Shaping a nanobody against a Bacillota DUF3781 protein

The site on this DUF3781 domain-containing protein from Bacillota poses a mixed chemical problem. Its strands carry aliphatic and aromatic side chains beside a glutamate and a histidine, and a neighbouring helix adds arginines. A binder has to cover the greasy parts while offering partners to the polar groups it takes out of water.

Target sequence: MNQHPLITNIESLHTTSLGVQRIKRNLPICCDDVVAYCKDSILQKHAVIYKQGKNWYCESDGAIWTINAHSYTIITAHLL

Starting nanobody (VHH) sequence: QLQLVESGGGLVQAGGSMRLSCAASGTIGRYIMGWHRQAPGKQRELVAKIGGRLTKYDDSVKGRFTISRDNTKNTVYLQMNSLKVEDTAVYYCAAADLISDTLEYWGQGTQVTVSS

Predicted structure:
Amino acid sequence: MNQHPLITNIESLHTTSLGVQRIKRNLPICCDDVVAYCKDSILQKHAVIYKQGKNWYCESDGAIWTINAHSYTIITAHLL
Amino acid sequence: QLQLVESGGGLVQAGGSMRLSCAASGTIGRYIMGWHRQAPGKQRELVAKIGGRLTKYDDSVKGRFTISRDNTKNTVYLQMNSLKVEDTAVYYCAAADLISDTLEYWGQGTQVTVSS
Repeated sequence: MNQHPLITNIESLHTTSLGVQRIKRNLPICCDDVVAYCKDSILQKHAVIYKQGKNWYCESDGAIWTINAHSYTIITAHLL
Repeated sequence: QLQLVESGGGLVQAGGSMRLSCAASGTIGRYIMGWHRQAPGKQRELVAKIGGRLTKYDDSVKGRFTISRDNTKNTVYLQMNSLKVEDTAVYYCAAADLISDTLEYWGQGTQVTVSS
């Protein structure tokens, strides 16, 4: 089954303490595990994933996630 | 550093259609692009935003306006149908950096006037 590289590398996703701060500031997170929340968002059937420059962007449920395509670091997220 | 130039505004009768364009001086793919408007004596208000595909519209324009983007031409569009007199405003193109929360770029605006 052919899958998007972000999905096939989903267990490599991680973030930094600054990334946690950005995500919690910008999104209504119901739990402390922002990485798990990001993984769930990417795995949604309606998620739209695209690459621009060095980053993957994932649009799901009114939010846009920014993920470095080399390191799979979740950089930030924003509600649209 | 990113420059935005709107075009396509003008005078149109109520019920008519108009398409605005916003030409960017550089690559726009990493930006959330949007249109805002400011009627005389009012504050600037959001009309529409677009990410890669995800869109958001002000309730007053849903079903009538469509935002779209062409990243290969570095251009954003606003298709405006079923125009009303209350749509009269200066329309501004805006770009927000997905990485930096504090960076915004704005065009100089284009006037849209809807006559009854």

Every structure and every effect on binding described here is predicted by computation, not measured. Residues are numbered sequentially along each chain, without an antibody scheme. Each mutant is made from the best design so far and compared with it, and its swaps carry forward only where stated.

1. Problem: What does p.Gly52Lys/p.Leu54Met do to the starting design? Solution: Predicted binding is reduced. In the binder's CDR2, Gly52 makes backbone hydrogen bonds to target Tyr50 and Glu59, while Leu54 lies against target Glu59, Gly62 and Leu80. The mutant cannot be placed reliably. A long lysine may crowd this close backbone approach, but the two swaps are not tested separately.

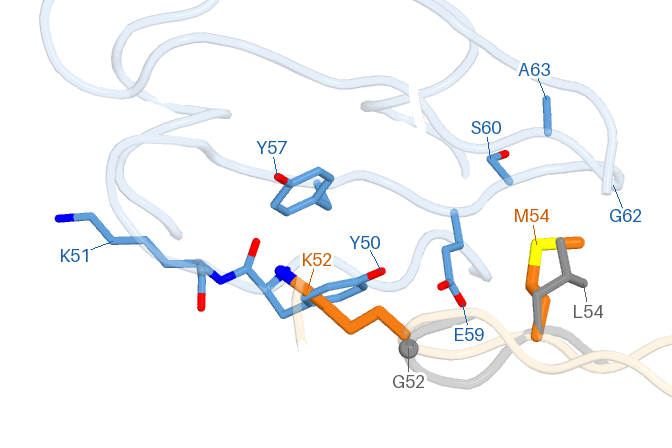
The p.Gly52Lys/p.Leu54Met mutant is laid onto the earlier pose near target Tyr50, Glu59 and Gly62, with old side chains gray, new ones orange and target residues blue. The close-ups each come from a single predicted structure, whose polar contacts are dashed; the text follows the consensus of the predictions, so the two can differ.

2. Problem: How does p.Ile32Trp, in CDR1, fare? Solution: It ranks lower. Binder Ile32 rests on target Ile64 and Leu80, a match of aliphatic side chains. Tryptophan is also hydrophobic, but its broad rings may need more room than this patch offers. No dependable structure is available to check that.

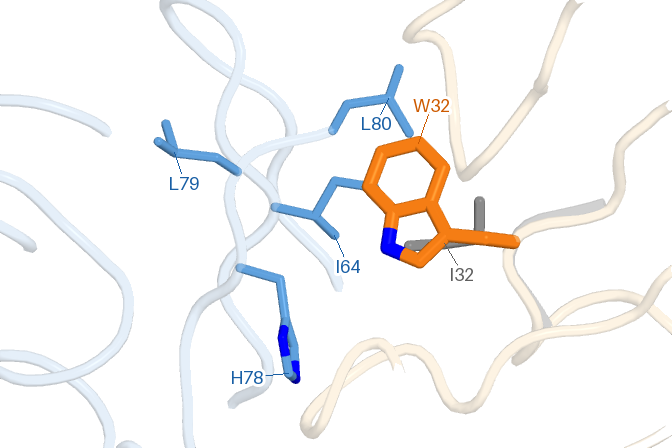
The p.Ile32Trp mutant is overlaid on the earlier pose beside target Ile64, His78 and Leu80.

3. Problem: What follows from p.Thr55Val/p.Leu98Tyr? Solution: Computed binding goes down. Binder Thr55 only grazes target Leu80, whereas Leu98 in CDR3 sits against target Tyr57 and Ile64. A poor fit of the larger tyrosine is a plausible cause, although the mutant's position is uncertain and the valine could contribute.

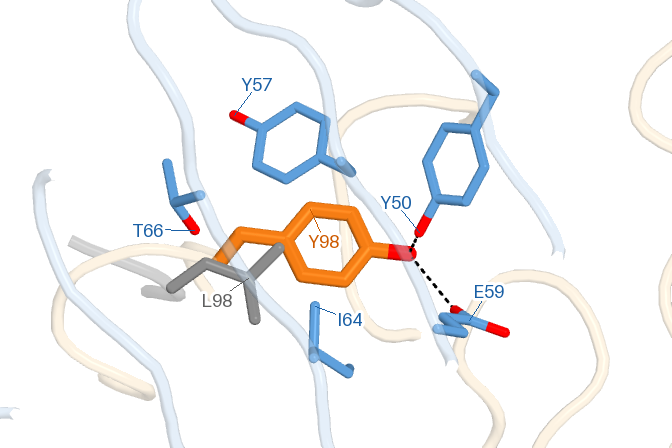
The p.Leu98Tyr swap is shown with target Tyr57, Ile64 and Thr66.

4. Problem: Where does p.Gly51Phe rank? Solution: It ranks lower than the starting design. Binder Gly51 in CDR2 lightly touches target Tyr50, Glu59, Ile64 and Leu80. With phenylalanine, no convincing complex emerges, which suggests that those light contacts do not mark a cavity able to hold a ring.

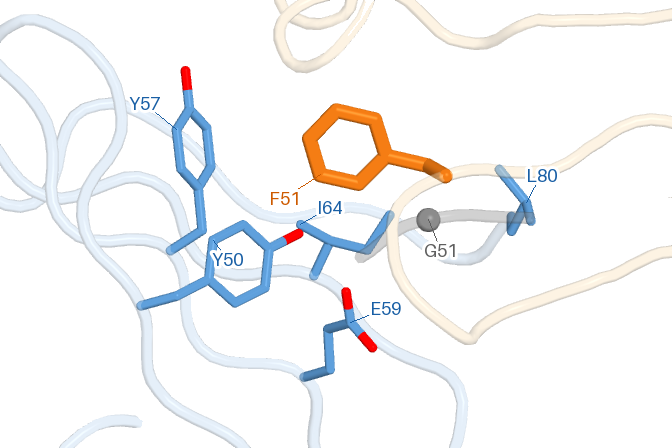
Target Tyr50, Glu59, Ile64 and Leu80 are drawn around p.Gly51Phe.

5. Problem: What is the effect of p.Arg30Asn? Solution: Predicted binding is improved, and this becomes the best design so far. The swap replaces a long, positive CDR1 side chain with a short, neutral one. Both merely brush target Gln52 and Tyr57, so the contacts do not explain the gain.

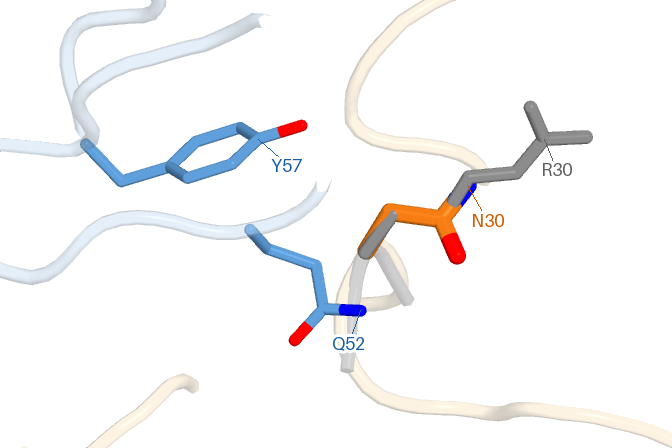
The p.Arg30Asn swap appears beside target Gln52 and Tyr57.

6. Problem: How does the design respond to p.Gly29Ile/p.Leu54Tyr? Solution: Predicted binding is far weaker. Binder Gly29 skims target Tyr50 and Gln52, and binder Leu54 nestles against target Glu59, Gly62 and Leu80. Both swaps add bulk, so crowding at either place could explain why the mutant has no trustworthy placement.

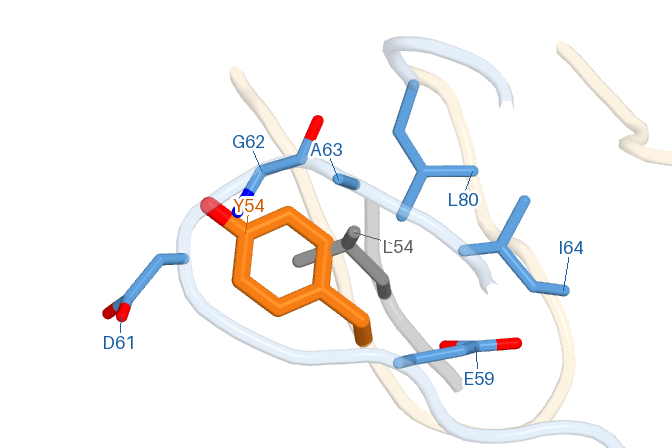
The p.Leu54Tyr swap is drawn with target Glu59, Gly62 and Leu80.

7. Problem: What happens with p.Asp101Glu, in CDR3? Solution: The mutant is expected to be a weaker binder. In the best design so far, Asp101 forms salt bridges with target Arg22 and Arg25 and hydrogen bonds with target Thr76 and His78. Glutamate trades these for a hydrogen bond to target Asn26, and binder Leu98 loses its backbone bond to target Thr66. The charge is the same, so the extra methylene probably puts the carboxylate out of position.

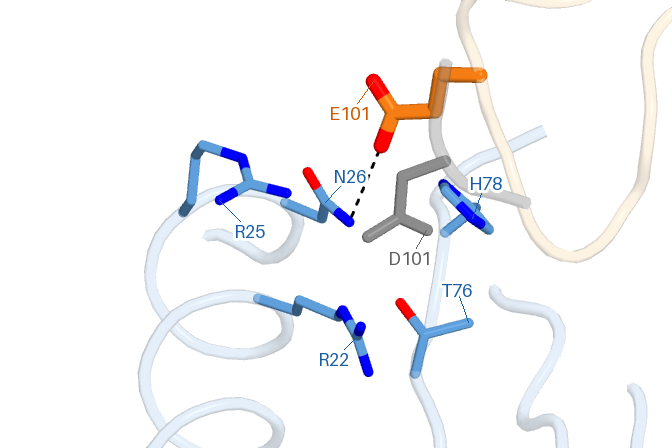
The p.Asp101Glu swap is seen among target Arg22, Arg25, Asn26, Thr76 and His78.

8. Problem: How does p.Leu54Ile compare? Solution: Computed binding goes up, and the swap is carried forward. Binder Ile54 keeps leucine's backbone bond to target Glu59 and all its packing partners, and also reaches target Ile64. Elsewhere, binder Asp101 gains a hydrogen bond to target Asn26 and loses its salt bridge to Arg22. The added nonpolar contact may account for the gain.

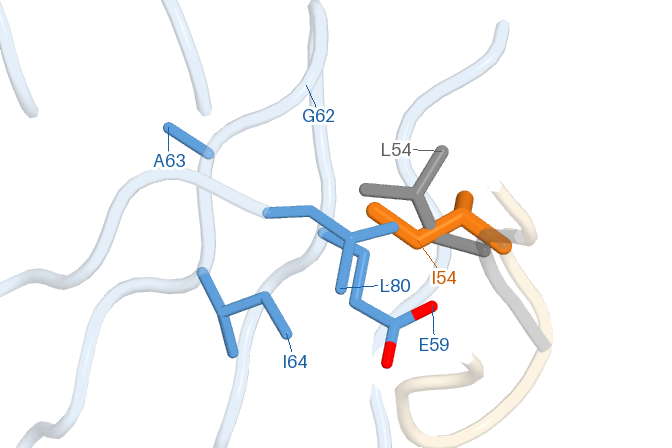
Target Glu59, Gly62, Ile64 and Leu80 frame p.Leu54Ile.

9. Problem: What comes of p.Ile54Leu/p.Ile99Val? Solution: The mutant ranks higher, and both swaps are kept. Restored binder Leu54 gives up the contact with target Ile64. In CDR3, Val99 brushes target Asn55, Tyr57 and Thr76 as isoleucine does, and Ile75 as well. Only Val99 distinguishes this design from mutant 5, so it earns the credit over that design, though such faint contacts hardly show why.

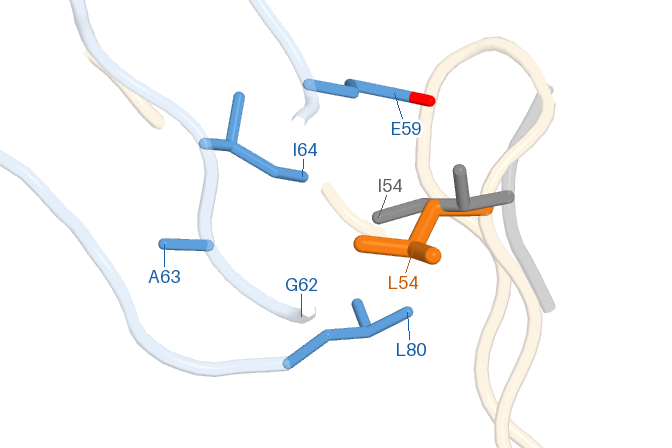
The p.Ile54Leu swap is shown near target Glu59, Gly62, Ile64 and Leu80.

10. Problem: What does p.Leu54Phe/p.Val99Pro do? Solution: Predicted binding is greatly reduced. The phenyl ring may be too big for leucine's place beside target Glu59, Gly62 and Leu80, while proline restricts the CDR3 backbone next to binder Leu98. The complex is not modelled reliably, and either swap could be responsible.

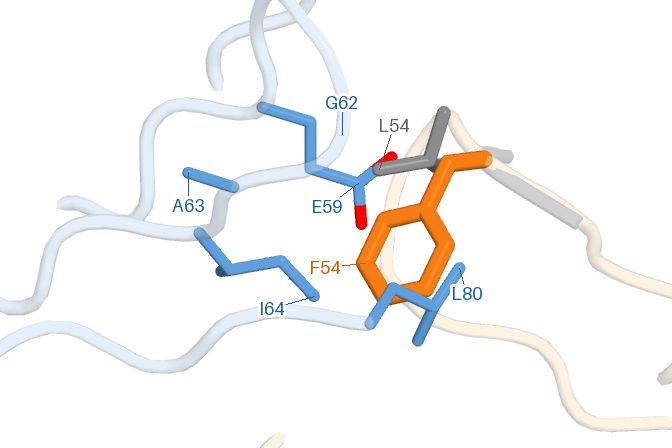
The p.Leu54Phe swap is superimposed on the earlier pose by target Glu59, Gly62 and Leu80.

11. Problem: Where does p.Ile32Leu/p.Arg53Ser stand? Solution: Predicted binding is essentially unchanged, and the pair is not kept. Binder Ile32 contacts target Ile64, His78 and Leu80, of which leucine retains only Leu80. Binder Ser53 loses arginine's packing against target Val48 but adds a side-chain hydrogen bond to target Glu59. These changes may be minor or may offset one another.

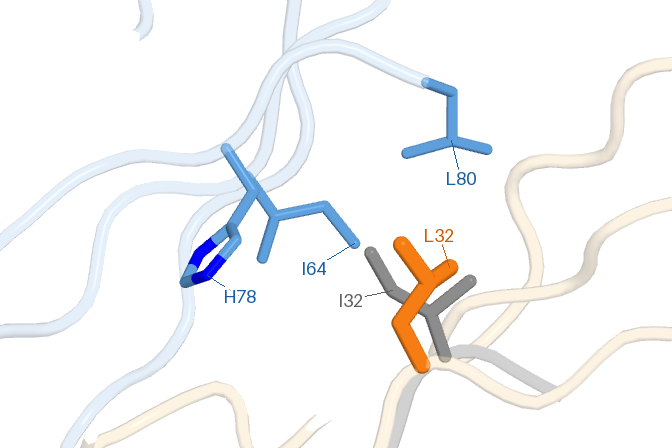
The p.Ile32Leu swap appears with target Ile64, His78 and Leu80.

12. Problem: What does p.Arg53Ser do alone? Solution: It ranks about level with the best design so far, which stays in place. The backbone bond to target Glu59 persists, and the new hydroxyl bond to that glutamate seems to balance the lost contact with target Val48. By comparison, the leucine at binder position 32 in mutant 11 appears to cost little.

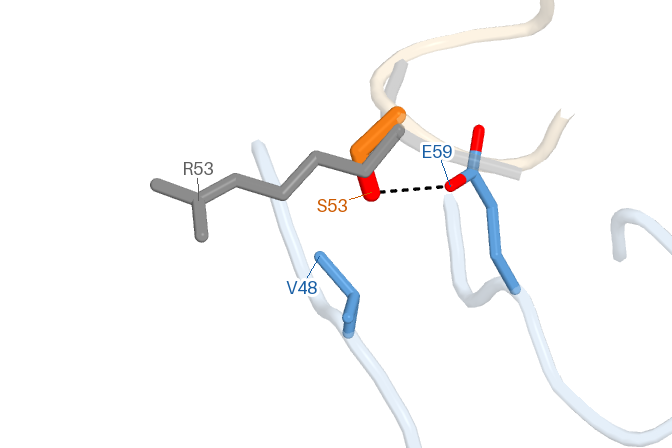
Target Val48 and Glu59 are drawn beside p.Arg53Ser.

13. Problem: How does p.Gly52Arg fare? Solution: Computed binding goes down sharply. An arginine might in principle pair with target Glu59, yet no credible bound arrangement results. Binder Gly52 bonds to target Tyr50 and Glu59 through its backbone, and having no side chain probably lets it come close enough to do so.

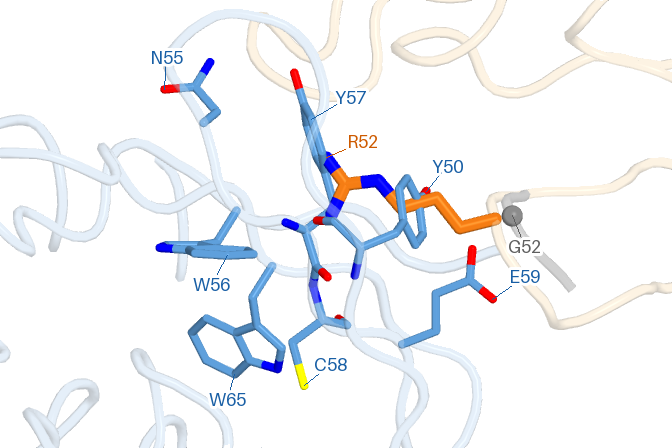
The p.Gly52Arg mutant is laid onto the earlier pose near target Tyr50, Tyr57 and Glu59.

14. Problem: What is the effect of p.Gly51His? Solution: This mutant is expected to be a much weaker binder. Histidine could offer hydrogen bonds to target Tyr50 or Glu59, which the glycine only skirts, but its placement is unresolved. Since a polar ring and the nonpolar ring of mutant 4 both rank below glycine, size or backbone shape is the likelier obstacle.

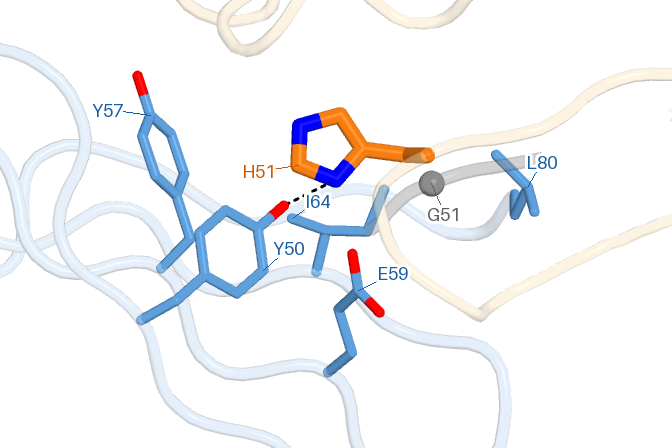
The p.Gly51His swap is seen with target Tyr50, Glu59, Ile64 and Leu80.

15. Problem: What follows from p.Lys56Val, in CDR2? Solution: Predicted binding is weaker. Binder Lys56 lies along Leu80, the target's last residue, and donates a hydrogen bond to its backbone. Valine keeps the packing but has no side-chain donor, so the missing bond is the likely cost.

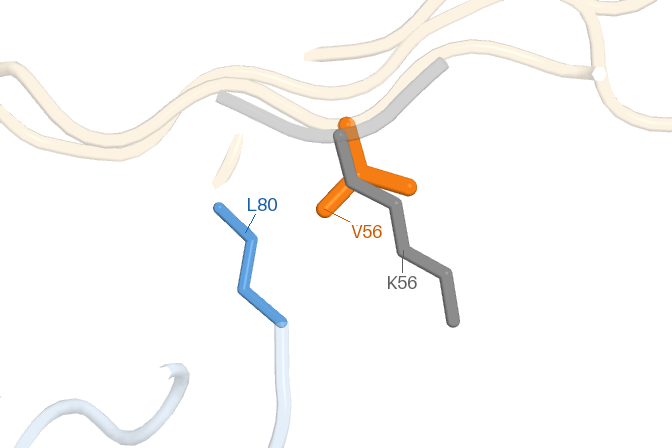
The p.Lys56Val swap is shown against target Leu80.

16. Problem: How does p.Lys56Arg compare? Solution: Predicted binding is about the same, and lysine stays. Arginine preserves both the packing against target Leu80 and the bond to its backbone. Together with mutant 15, this suggests that the position calls for a long, positive hydrogen-bond donor.

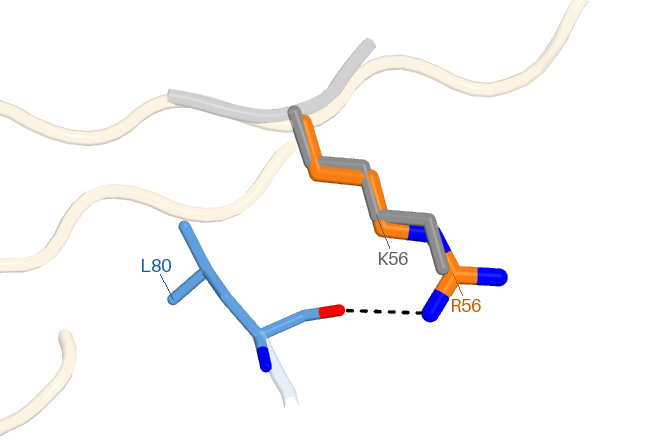
Target Leu80 is drawn next to p.Lys56Arg.

17. Problem: What happens with p.Arg53Ser/p.Ser100Asn? Solution: Predicted binding is stronger, and both swaps are carried forward. Binder Ser53 again exchanges packing against target Val48 for a hydrogen bond to target Glu59. In CDR3, Ser100 grazes target His78 whereas Asn100 has no lasting target contact, and binder Asp101 gains packing against target Thr76. As Ser53 alone is neutral, Asn100 seems to matter, by itself or with the serine, perhaps by adjusting the loop.

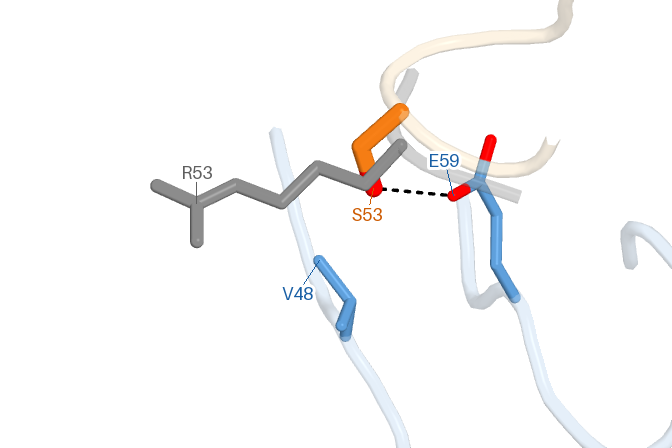
The p.Arg53Ser swap appears with target Val48 and Glu59.

18. Problem: Where does p.Gly52Val rank? Solution: It ranks far lower. Binder Val52 packs against target Val48, Tyr50 and Glu59 and keeps the backbone bond to Glu59, but loses the one to Tyr50. Binder Leu54 parts from target Gly62, and binder Lys56 lets go of target Leu80, although binder Asp97 gains a backbone bond to target His78. The added side chain appears to lever CDR2 out of place, outweighing the new contacts.

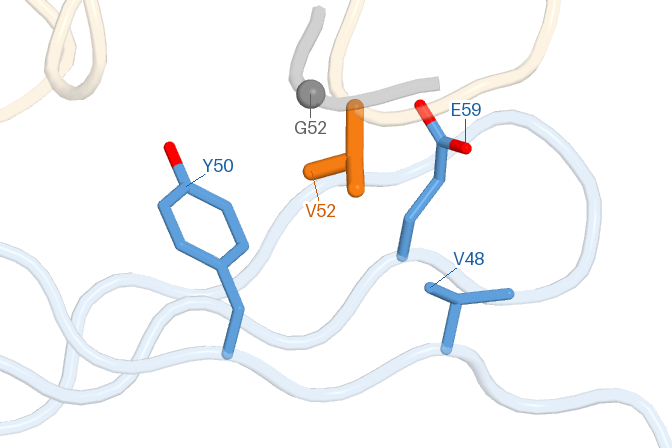
Target Val48, Tyr50 and Glu59 are shown around p.Gly52Val.

19. Problem: What does p.Leu98Ala do? Solution: Computed binding drops steeply. Binder Leu98 spans target Tyr57, Ile64 and His78, but alanine packs only against Tyr57, and its backbone bond shifts from target Thr66 to His78. Binder Ile32 also loses target His78, and binder Asp101 loses its links to target Arg25 and Asn26. New packing of binder Asn30 on target Gln52 and binder Asp101 on target His78 does not compensate. Leucine probably both covers the nonpolar patch and positions its neighbours.

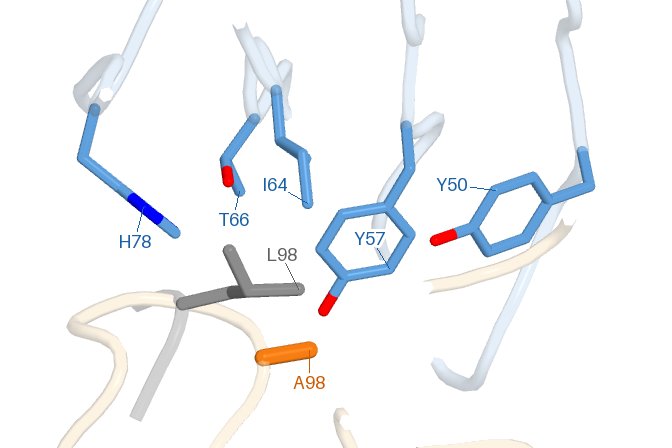
The p.Leu98Ala swap is drawn with target Tyr57, Ile64, Thr66 and His78.

The best design overall is mutant 17, which differs from the start by p.Arg30Asn/p.Arg53Ser/p.Ile99Val/p.Ser100Asn. It ranks far higher than the starting design, and its interface is predicted with confidence.

Final sequence: QLQLVESGGGLVQAGGSMRLSCAASGTIGNYIMGWHRQAPGKQRELVAKIGGSLTKYDDSVKGRFTISRDNTKNTVYLQMNSLKVEDTAVYYCAAADLVNDTLEYWGQGTQVTVSS

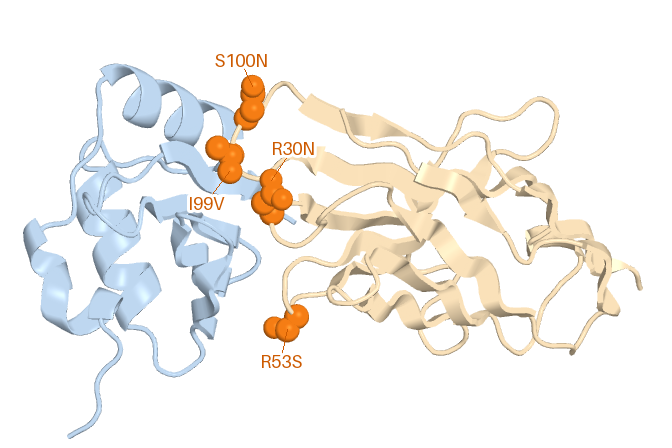
The whole final complex is shown with the target pale blue, the binder pale orange and the side chains that differ from the start as orange spheres.

Against this target, the predictions favor a CDR2 that lies close to target Tyr50 and Glu59, with glycines at binder positions 51 and 52 and backbone hydrogen bonds from 52 through 54. They favor medium-sized aliphatic side chains over target Tyr57, Ile64 and Leu80: isoleucine or leucine at binder positions 32 and 54, and leucine at 98. The preferred polar anchors are lysine or arginine at binder position 56, reaching the backbone of target Leu80, and aspartate at binder position 101, facing target Arg25, Asn26, Thr76 and His78. Binder position 53 accepts serine or arginine. At the rim, binder Asn30, Val99 and Asn100 (tested with Ser53) are favored despite little direct contact.

In the binder, the predictions argue against adding side chains at 51 or 52, placing tryptophan at 32, removing the donor at 56, shrinking Leu98 or lengthening Asp101. Aromatic rings at 54 and 98 and proline at 99 also look unfavorable, though each is tested only alongside another swap.